A binder for this redoxin domain-containing protein from Bacillota faces a chemically mixed surface, where helices and loops place aliphatic side chains among charged and polar ones. The problem is to cover the nonpolar carbon without burying charges or hydrogen-bonding groups that are left with no partner. The binder is a nanobody, and each mutant is made from the best design so far, called the template. All structures, and all gains, losses and ties in binding, are computational estimates rather than measurements.

Target sequence: MNKLPNLPIQIVGRDNVSNLYDLLGSRPLVLALHRFFGCTLSQYELGNLIREYRSLENPGFDLVVGVQSYPAYIRSLQDRFDGVPVICDVEGELYKALGLGSAADREELGRNPIVAETVAKAKEAGLVHGEDSGNPLQYPGLFVIAPDGEIRYAFRADAPAGLPSLADAAREAGLR

Starting nanobody: EVQLVESGGGLVQAGGSLRLSCVASGITISNDALAWYRQPPGNERDWVATIILDKTKYADSVKGRFTVSRDNAKNTLYLQMNSLEPEDTATYYCWDLDYQIWGQGTLVTVSS

The predicted pose of the binder on its target:
């Protein structure tokens, strides 16, 4: 897959967006797709990614995140996203179109040691499991998209956590 | 090492009661999202009940008969099962939604 598919999307935190390509502009786009936001793994890693993004002066790219959660739930928690727009894709259509994987069952889901490591950090940070939605077996992914829709970098996790940092993704995509 | 161990299963007559326990070791389960599942013989695992903080949810088939609770001092999740019916016969598993781990299961057999 060399190009981002153009799909209808629902988004919180940005106006006048009906399709995925409406997010493309003059700068590269980092698109980070997480599990449902009630999952403490998603809350922890998404929080870290957003904090990293906001710590960068003039990063040279835009950030949009996605979750398998309903827009109403995400609107109730908008302060958690610090102005980063959030795609809400409960049915996982964007995830399927970008070839993201899922565990075969719940036993496989937890097998990677990064799960226990990340859960421990999320609990230390005081994060609490929220609203369940979407695919409970979903693995996350992170993509760097050129202004013309070319996928410059794709990371498709084989565990429910462990997305790369923005710094690492930008480096792999040739942006830094 | 994180483990969940269920106990309290056994043979019981229809209309009877059982209390299942799931003891965690290697972690503290207070504030974790926790659930019970059951696997009838020859079938898939079915969701039974979930507890997140003080909120509980139940499958329709067990509402009013089963109660999920936890005792943080004992690091234990419970399932109180009342008015048991033969269709409740299954291996019961606890599940930690945060750590994504299963217990080994405890068998409940309900005779008519």
């Amino acid at each position: 897959m060399n190009k981002l598919p153009n799909l209808p999307i629902q988004i919180v935190g940005r106006d006048n967006v009906s399709n995925l390509y409406d997010l493309l502009g003059s700068r590269p786009l980092v698109l980070a797709l997480h599990r449902f936001f009630g999952c403490t793994l998603s809350q922890y890693e998404l929080g870290n990614l957003i904090r990293e993004y906001r710590s960068l002066e003039n990063p040279g790219f835009d950030l949009v995140v996605g979750v398998q959660s309903y827009p109403a739930y995400i609107r109730s928690l908008q302060d958690r996203f610090d102005g980063v727009p959030v795609i809400c894709d409960v049915e996982g259509e964007l995830y399927k179109a970008l070839g993201l994987g899922s565990a075969a069952d719940r036993e496989e889901l937890g097998r990677n040691p990064i799960v226990a490591e990340t859960v421990a950090k999320a609990k230390e940070a005081g994060l609490v499991h929220g609203e369940d939605s979407g695919n409970p077996l979903q693995y996350p992914g992170l993509f760097v998209i050129a202004p013309d829709g070319e996928i410059r970098y794709a990371f498709r996790a084989d565990a429910p956590a462990g997305l790369p940092s923005l710094a690492d993704a930008a480096r792999e995509a040739g942006l830094r | 090492e994180v483990q969940l161990v269920e106990s309290g299963g056994g043979l019981v007559q229809a209309g009877g009661s059982l209390r299942l326990s799931c003891v965690a070791s290697g972690i503290t389960i207070s504030n974790d999202a926790l659930a019970w599942y059951r696997q009838p013989p020859g079938n898939e695992r079915d969701w039974v009940a979930t507890i997140i903080l003080d909120k509980t949810k139940y499958a329709d088939s067990v509402k009013g008969r089963f109660t999920v609770s936890r005792d943080n001092a004992k690091n234990t999740l419970y399932l109180q099962m009342n008015s048991l019916e033969p269709e409740d016969t299954a291996t019961y598993y606890c599940w930690d939604l945060d750590y994504q781990i299963w217990g080994q299961g405890t068998l409940v057999t309900v005779s008519s």

Residues are numbered sequentially along each chain, without an antibody numbering scheme.

## Mutant 1: W95Y

The binder's W95, in CDR3, lies against R106 on a target helix. Predicted affinity for W95Y is improved, and the mutant becomes the template. Tyrosine keeps the contact with R106. Either ring offers a flat face to an arginine, so the smaller one may simply fit better.

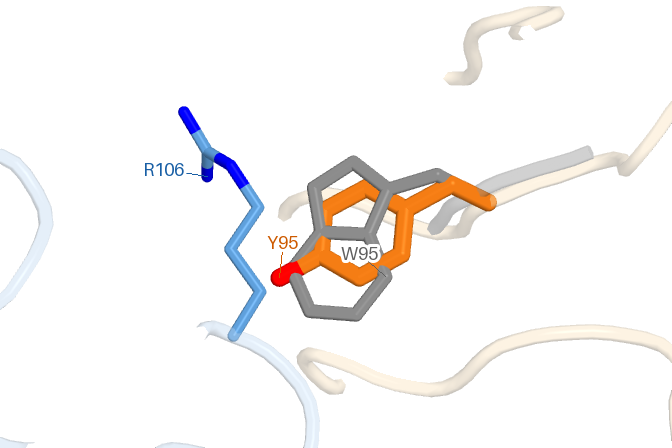
W95Y beside target R106, with the old side chain gray, the new one orange and target residues blue. Only one of the repeated predictions is pictured each time, with dashes for its possible hydrogen bonds; the description keeps to bonds found in a majority of the models.

## Mutant 2: Q100Y

Q100, also in CDR3, rests against the target's L109, G110 and V115. After Q100Y, the computed affinity is higher, and the mutation is carried forward. Tyrosine retains these neighbours, reaches L41 and V119, and hydrogen-bonds to R35. Its ring probably covers the hydrophobic patch while its hydroxyl satisfies a polar edge. This apparently outweighs losses elsewhere: the hydrogen bonds from binder T28 to target K123 and binder D98 to target T40, and the contact of binder Y99 with target A116.

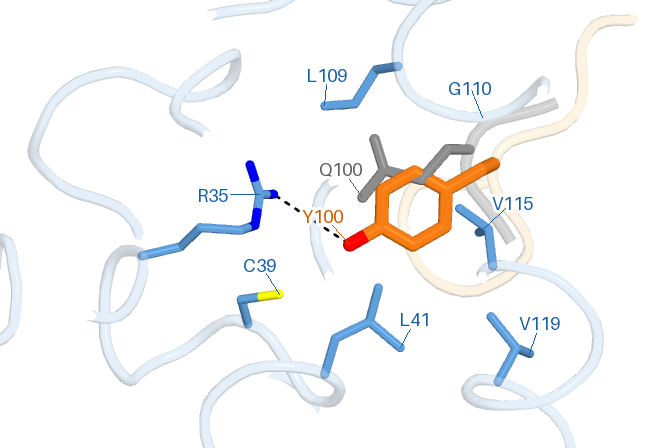
Q100Y among target R35, L41, L109, G110, V115 and V119.

## Mutant 3: I52L

I52, in CDR2, touches H129 and D132 in a target loop. With I52L, modelled binding worsens sharply. Leucine keeps H129 but loses D132. Since the side chains are isomers, shape is the likely cause, with the β-branched isoleucine following the loop more closely.

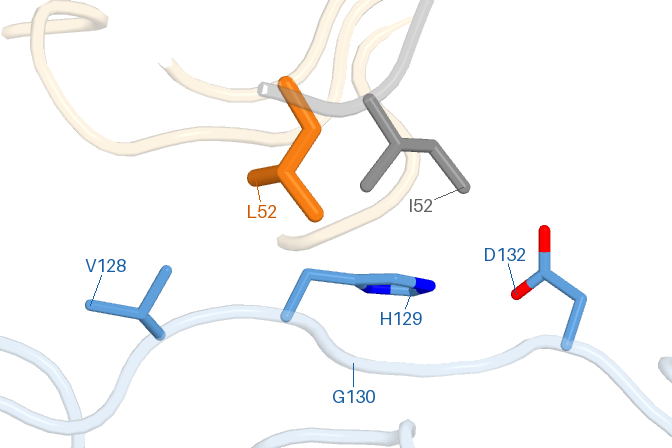
I52L beside target V128, H129, G130 and D132.

## Mutant 4: A33T

A33, in CDR1, sits against the target's H129. Under A33T, predicted affinity goes down steeply. Threonine keeps that contact and hydrogen-bonds to the H129 backbone, and other bonds appear, including a salt bridge from binder K57 to target E131. However, binder I52 loses its contact with H129, D98 its hydrogen bond to H129, and Y37 its hydrogen bond to target R106. The added bulk seems to disturb a close fit.

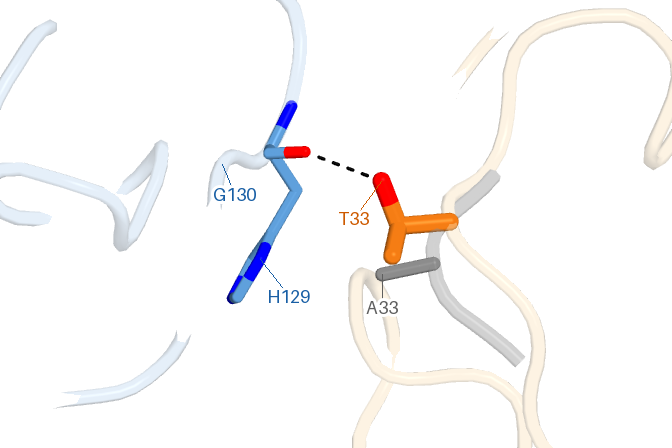
A33T beside target H129 and G130.

## Mutant 5: Y100D

The template's Y100 covers the target's hydrophobic patch and bonds to R35. Introducing Y100D is expected to lower binding greatly. No reliable bound arrangement emerges, so contacts cannot be assigned. Aspartate presumably lacks the ring's reach and brings a charge that is costly to bury among leucines and valines.

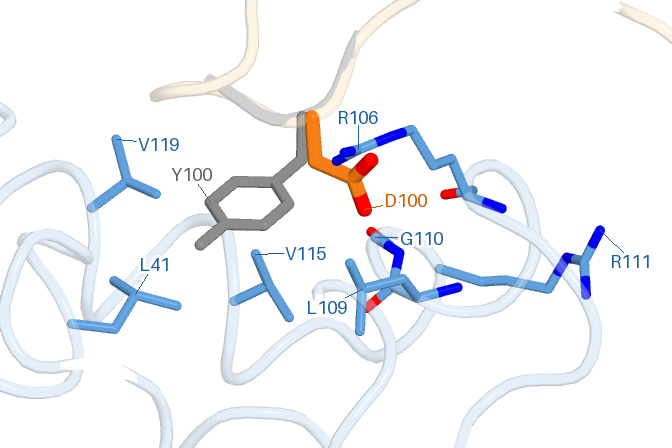
Y100D laid onto the template's pose, near target L41, R106, L109, V115 and V119.

## Mutant 6: Y95W

Y95 lies against the target's R106, and Y95W restores the original residue with Y100 now present. The predicted effect on binding is negative. Tryptophan still meets R106, but binder Y37 loses its hydrogen bond to that arginine, and D98 and Y100 lose some packing, although T28 and Y99 regain contacts. Tyrosine is thus favoured in both backgrounds, perhaps because the larger indole is harder to accommodate.

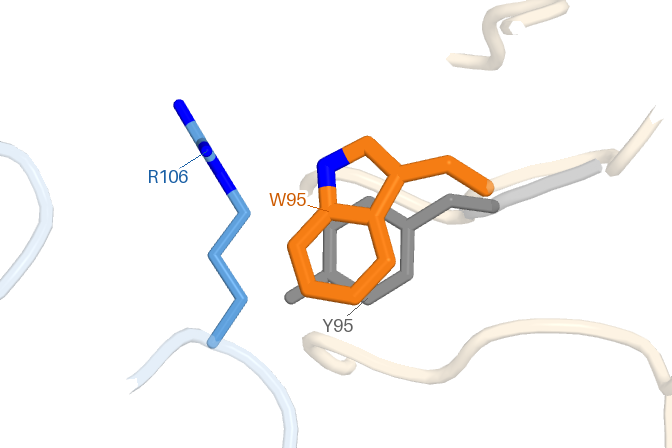
Y95W beside target R106.

## Mutant 7: N31L

N31, in CDR1, only grazes the target's V128. Computed affinity for N31L is compromised. Leucine is no better engaged, so its hydrophobicity probably buys little. Elsewhere, binder T28, D98 and Y99 regain contacts, while Y37 loses target R106 and Y100 loses target V119. The local contacts do not explain the decline.

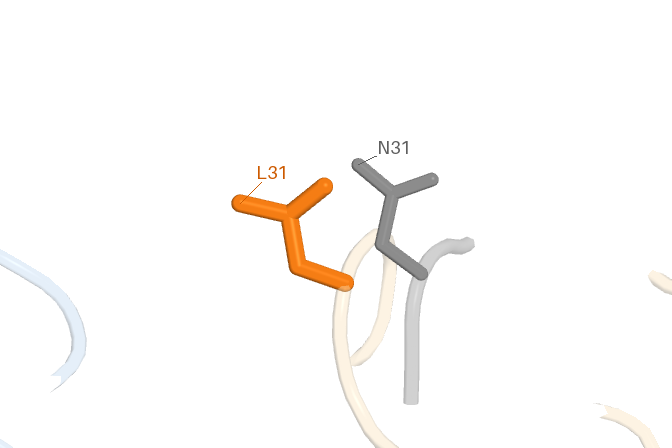
N31L, with no target residue close enough to be drawn.

## Mutant 8: I52Y

I52 contacts the target's H129 and D132. After I52Y, the predicted affinity is lower, though the drop is smaller than with leucine. Tyrosine gives up both partners and meets G130 instead. Both replacements lose D132, which supports the inference that this position needs a particular shape.

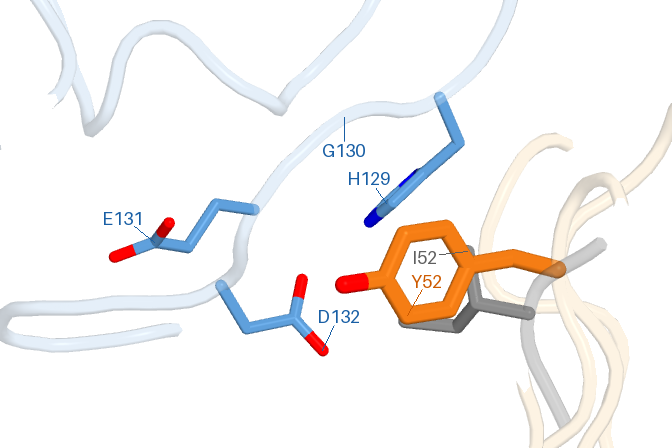
I52Y beside target H129, G130, E131 and D132.

## Mutant 9: D98Y

D98, in CDR3, both hydrogen-bonds to the target's H129 and lies against it. With D98Y, modelled binding worsens severely. The complex is too uncertain for its contacts to be read. A large neutral ring is probably a poor substitute for a compact carboxylate beside this histidine.

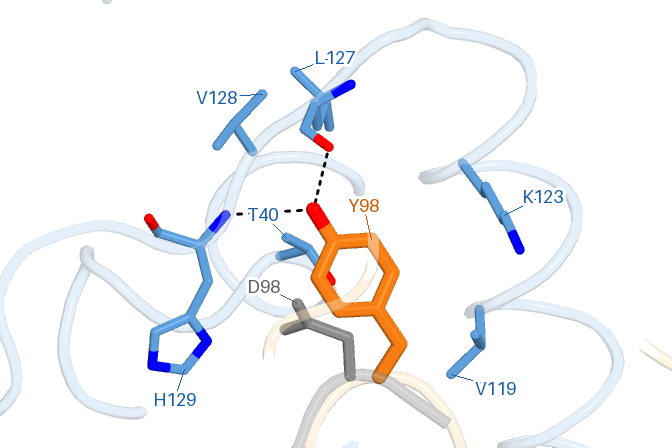
D98Y near target T40, V119, K123, V128 and H129.

## Mutant 10: D98T

D98T exchanges the same partner of target H129 for a small, uncharged polar residue. Under this mutation, predicted affinity goes down by a wide margin. Threonine still hydrogen-bonds to H129 but no longer nestles against it, while binder T28 regains its bond to target K123. A hydrogen bond alone appears insufficient, and the charge or geometry of aspartate probably matters too.

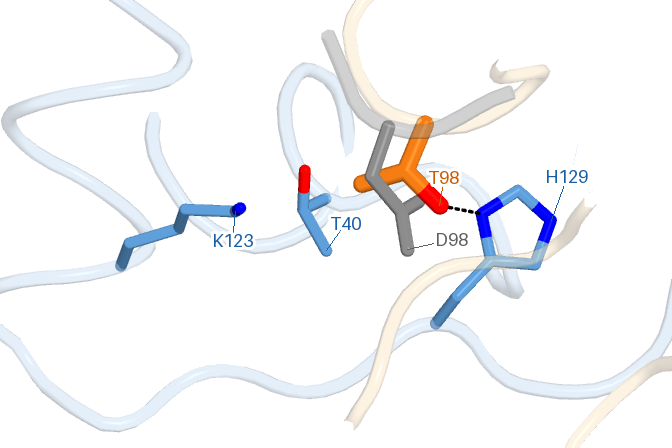
D98T near target T40, K123 and H129.

## Mutant 11: Y100K

Y100 spans the target's L41, L109, G110, V115 and V119 and bonds to R35. Introducing Y100K is predicted to lower binding drastically. The mutant has no dependable placement on the target. Lysine might be repelled by R35, but aspartate also fares badly, so the shared cause is more likely the exchange of an aromatic ring for a charge on a nonpolar surface.

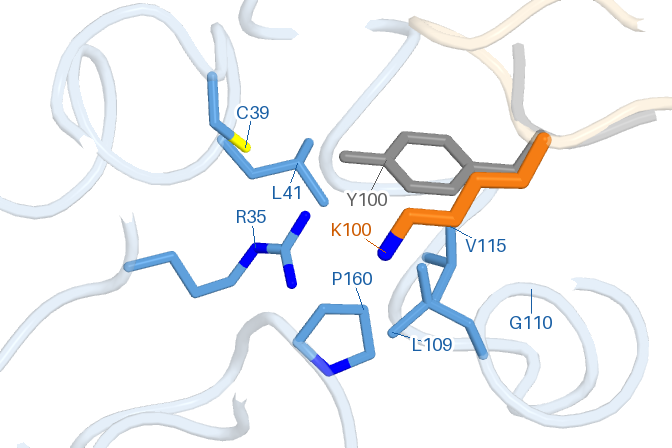
Y100K laid onto the template's pose, near target R35, L41, L109 and V115.

## Mutant 12: D98P

D98 remains paired with the target's H129 in the template. The computed effect of D98P on binding is strongly negative, and no trustworthy complex results. Proline has no polar side-chain group and may also distort CDR3. As with tyrosine and threonine, the missing carboxylate is the simplest explanation.

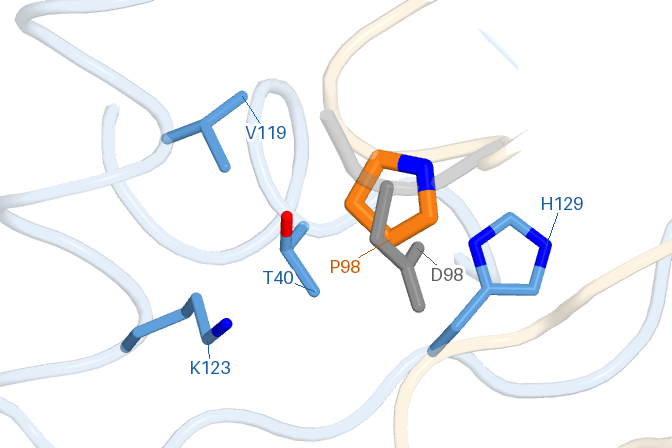
D98P near target T40, V119, K123 and H129.

## Mutant 13: Y99L

Y99, in CDR3, leans on V119 and K123 of a target helix. Predicted affinity for Y99L is improved, and this mutant becomes the template. Leucine keeps only K123, and the backbone hydrogen bond between binder T28 and that lysine returns. A smaller aliphatic group may suit the lysine's hydrocarbon stem. The T28 bond is unlikely to be the whole reason, since it also returns in several poorer mutants.

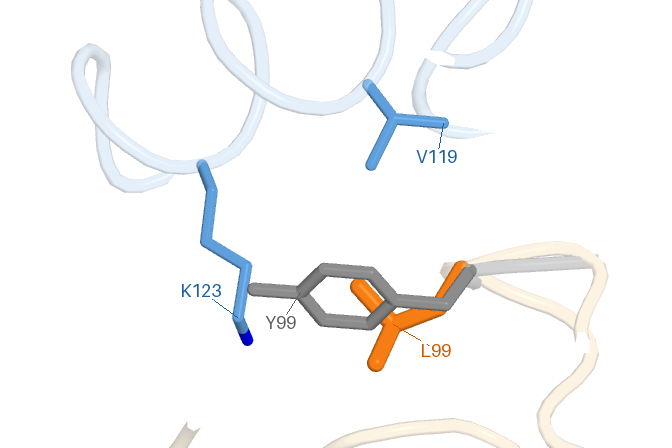
Y99L beside target V119 and K123.

## Mutant 14: L53F

L53, in CDR2, makes only glancing contact with the target's V128 and H129. After L53F, the modelled affinity is about the same, and the template is kept. Phenylalanine settles more fully against V128, but this contact is probably too peripheral to contribute much.

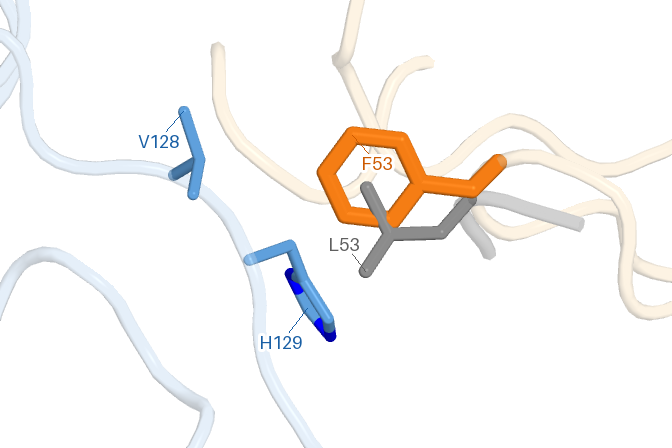
L53F beside target V128 and H129.

## Mutant 15: L53I

L53I alters the branching of the same residue at the fringe of target V128 and H129. Predicted binding holds roughly level, and leucine stays. Isoleucine merely brushes V128. The isomer exchange that is so costly at binder position 52 matters little here, presumably because the target hardly confines this side chain.

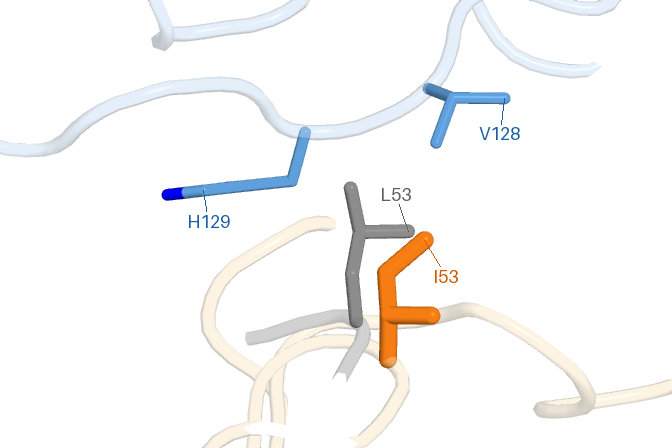
L53I beside target V128 and H129.

## Mutant 16: A33H

A33 presents just a methyl group to the target's H129. Under A33H, computed affinity goes down markedly. The binding geometry cannot be established with confidence. If threonine already crowds this space, an imidazole ring would plausibly do so too.

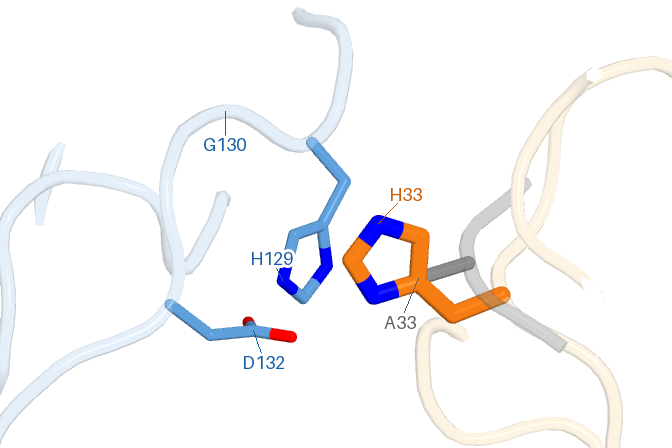
A33H near target H129, G130 and D132.

## Mutant 17: A33M

A33M replaces that methyl against target H129 with a long, flexible, nonpolar chain. Introducing it is expected to lower binding substantially. Methionine keeps H129 and reaches D132, so its contacts alone do not account for the loss. Because polar, aromatic and nonpolar replacements all fare badly, size is the most likely constraint.

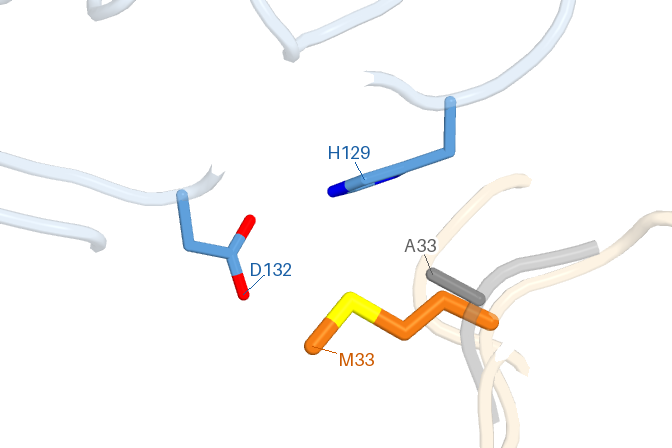
A33M beside target H129 and D132.

## The resulting interface

The best design carries W95Y+Y99L+Q100Y, all in CDR3. It is predicted to bind far better than the starting nanobody, and its interface is modelled with confidence.

Final sequence: EVQLVESGGGLVQAGGSLRLSCVASGITISNDALAWYRQPPGNERDWVATIILDKTKYADSVKGRFTVSRDNAKNTLYLQMNSLEPEDTATYYCYDLDLYIWGQGTLVTVSS

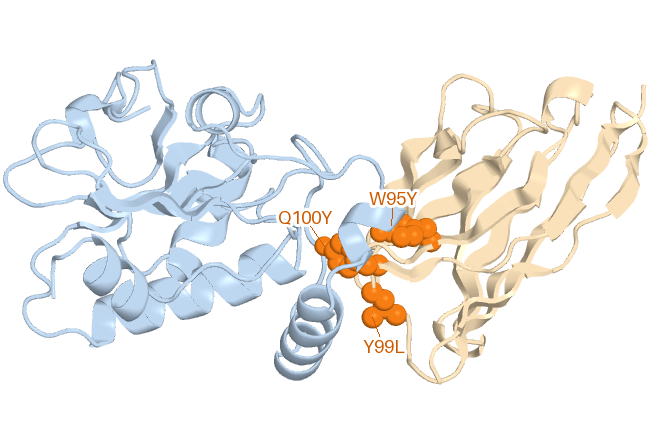
The final complex, with the target pale blue, the binder pale orange and the side chains that differ from the start as orange spheres.

The predictions favour a binder that covers the target's patch of L41, L109, G110, V115 and V119 with tyrosine at position 100, which also hydrogen-bonds to R35. They prefer tyrosine to tryptophan at binder position 95, against target R106, and leucine to tyrosine at 99, against target K123. Binder Y37, L97 and W102 also meet R106, and I27, T28 and a salt bridge from D32 engage K123, though none of these is tested by mutation.

Around the target's H129, the predictions favour a precise fit: a small alanine at binder position 33, a β-branched isoleucine at 52 and an aspartate at 98. Position 53 tolerates each hydrophobic residue tried. The changes they disfavour are added bulk at 33, a different shape at 52, loss of the carboxylate at 98, either charge at 100, and leucine at the scarcely engaged position 31.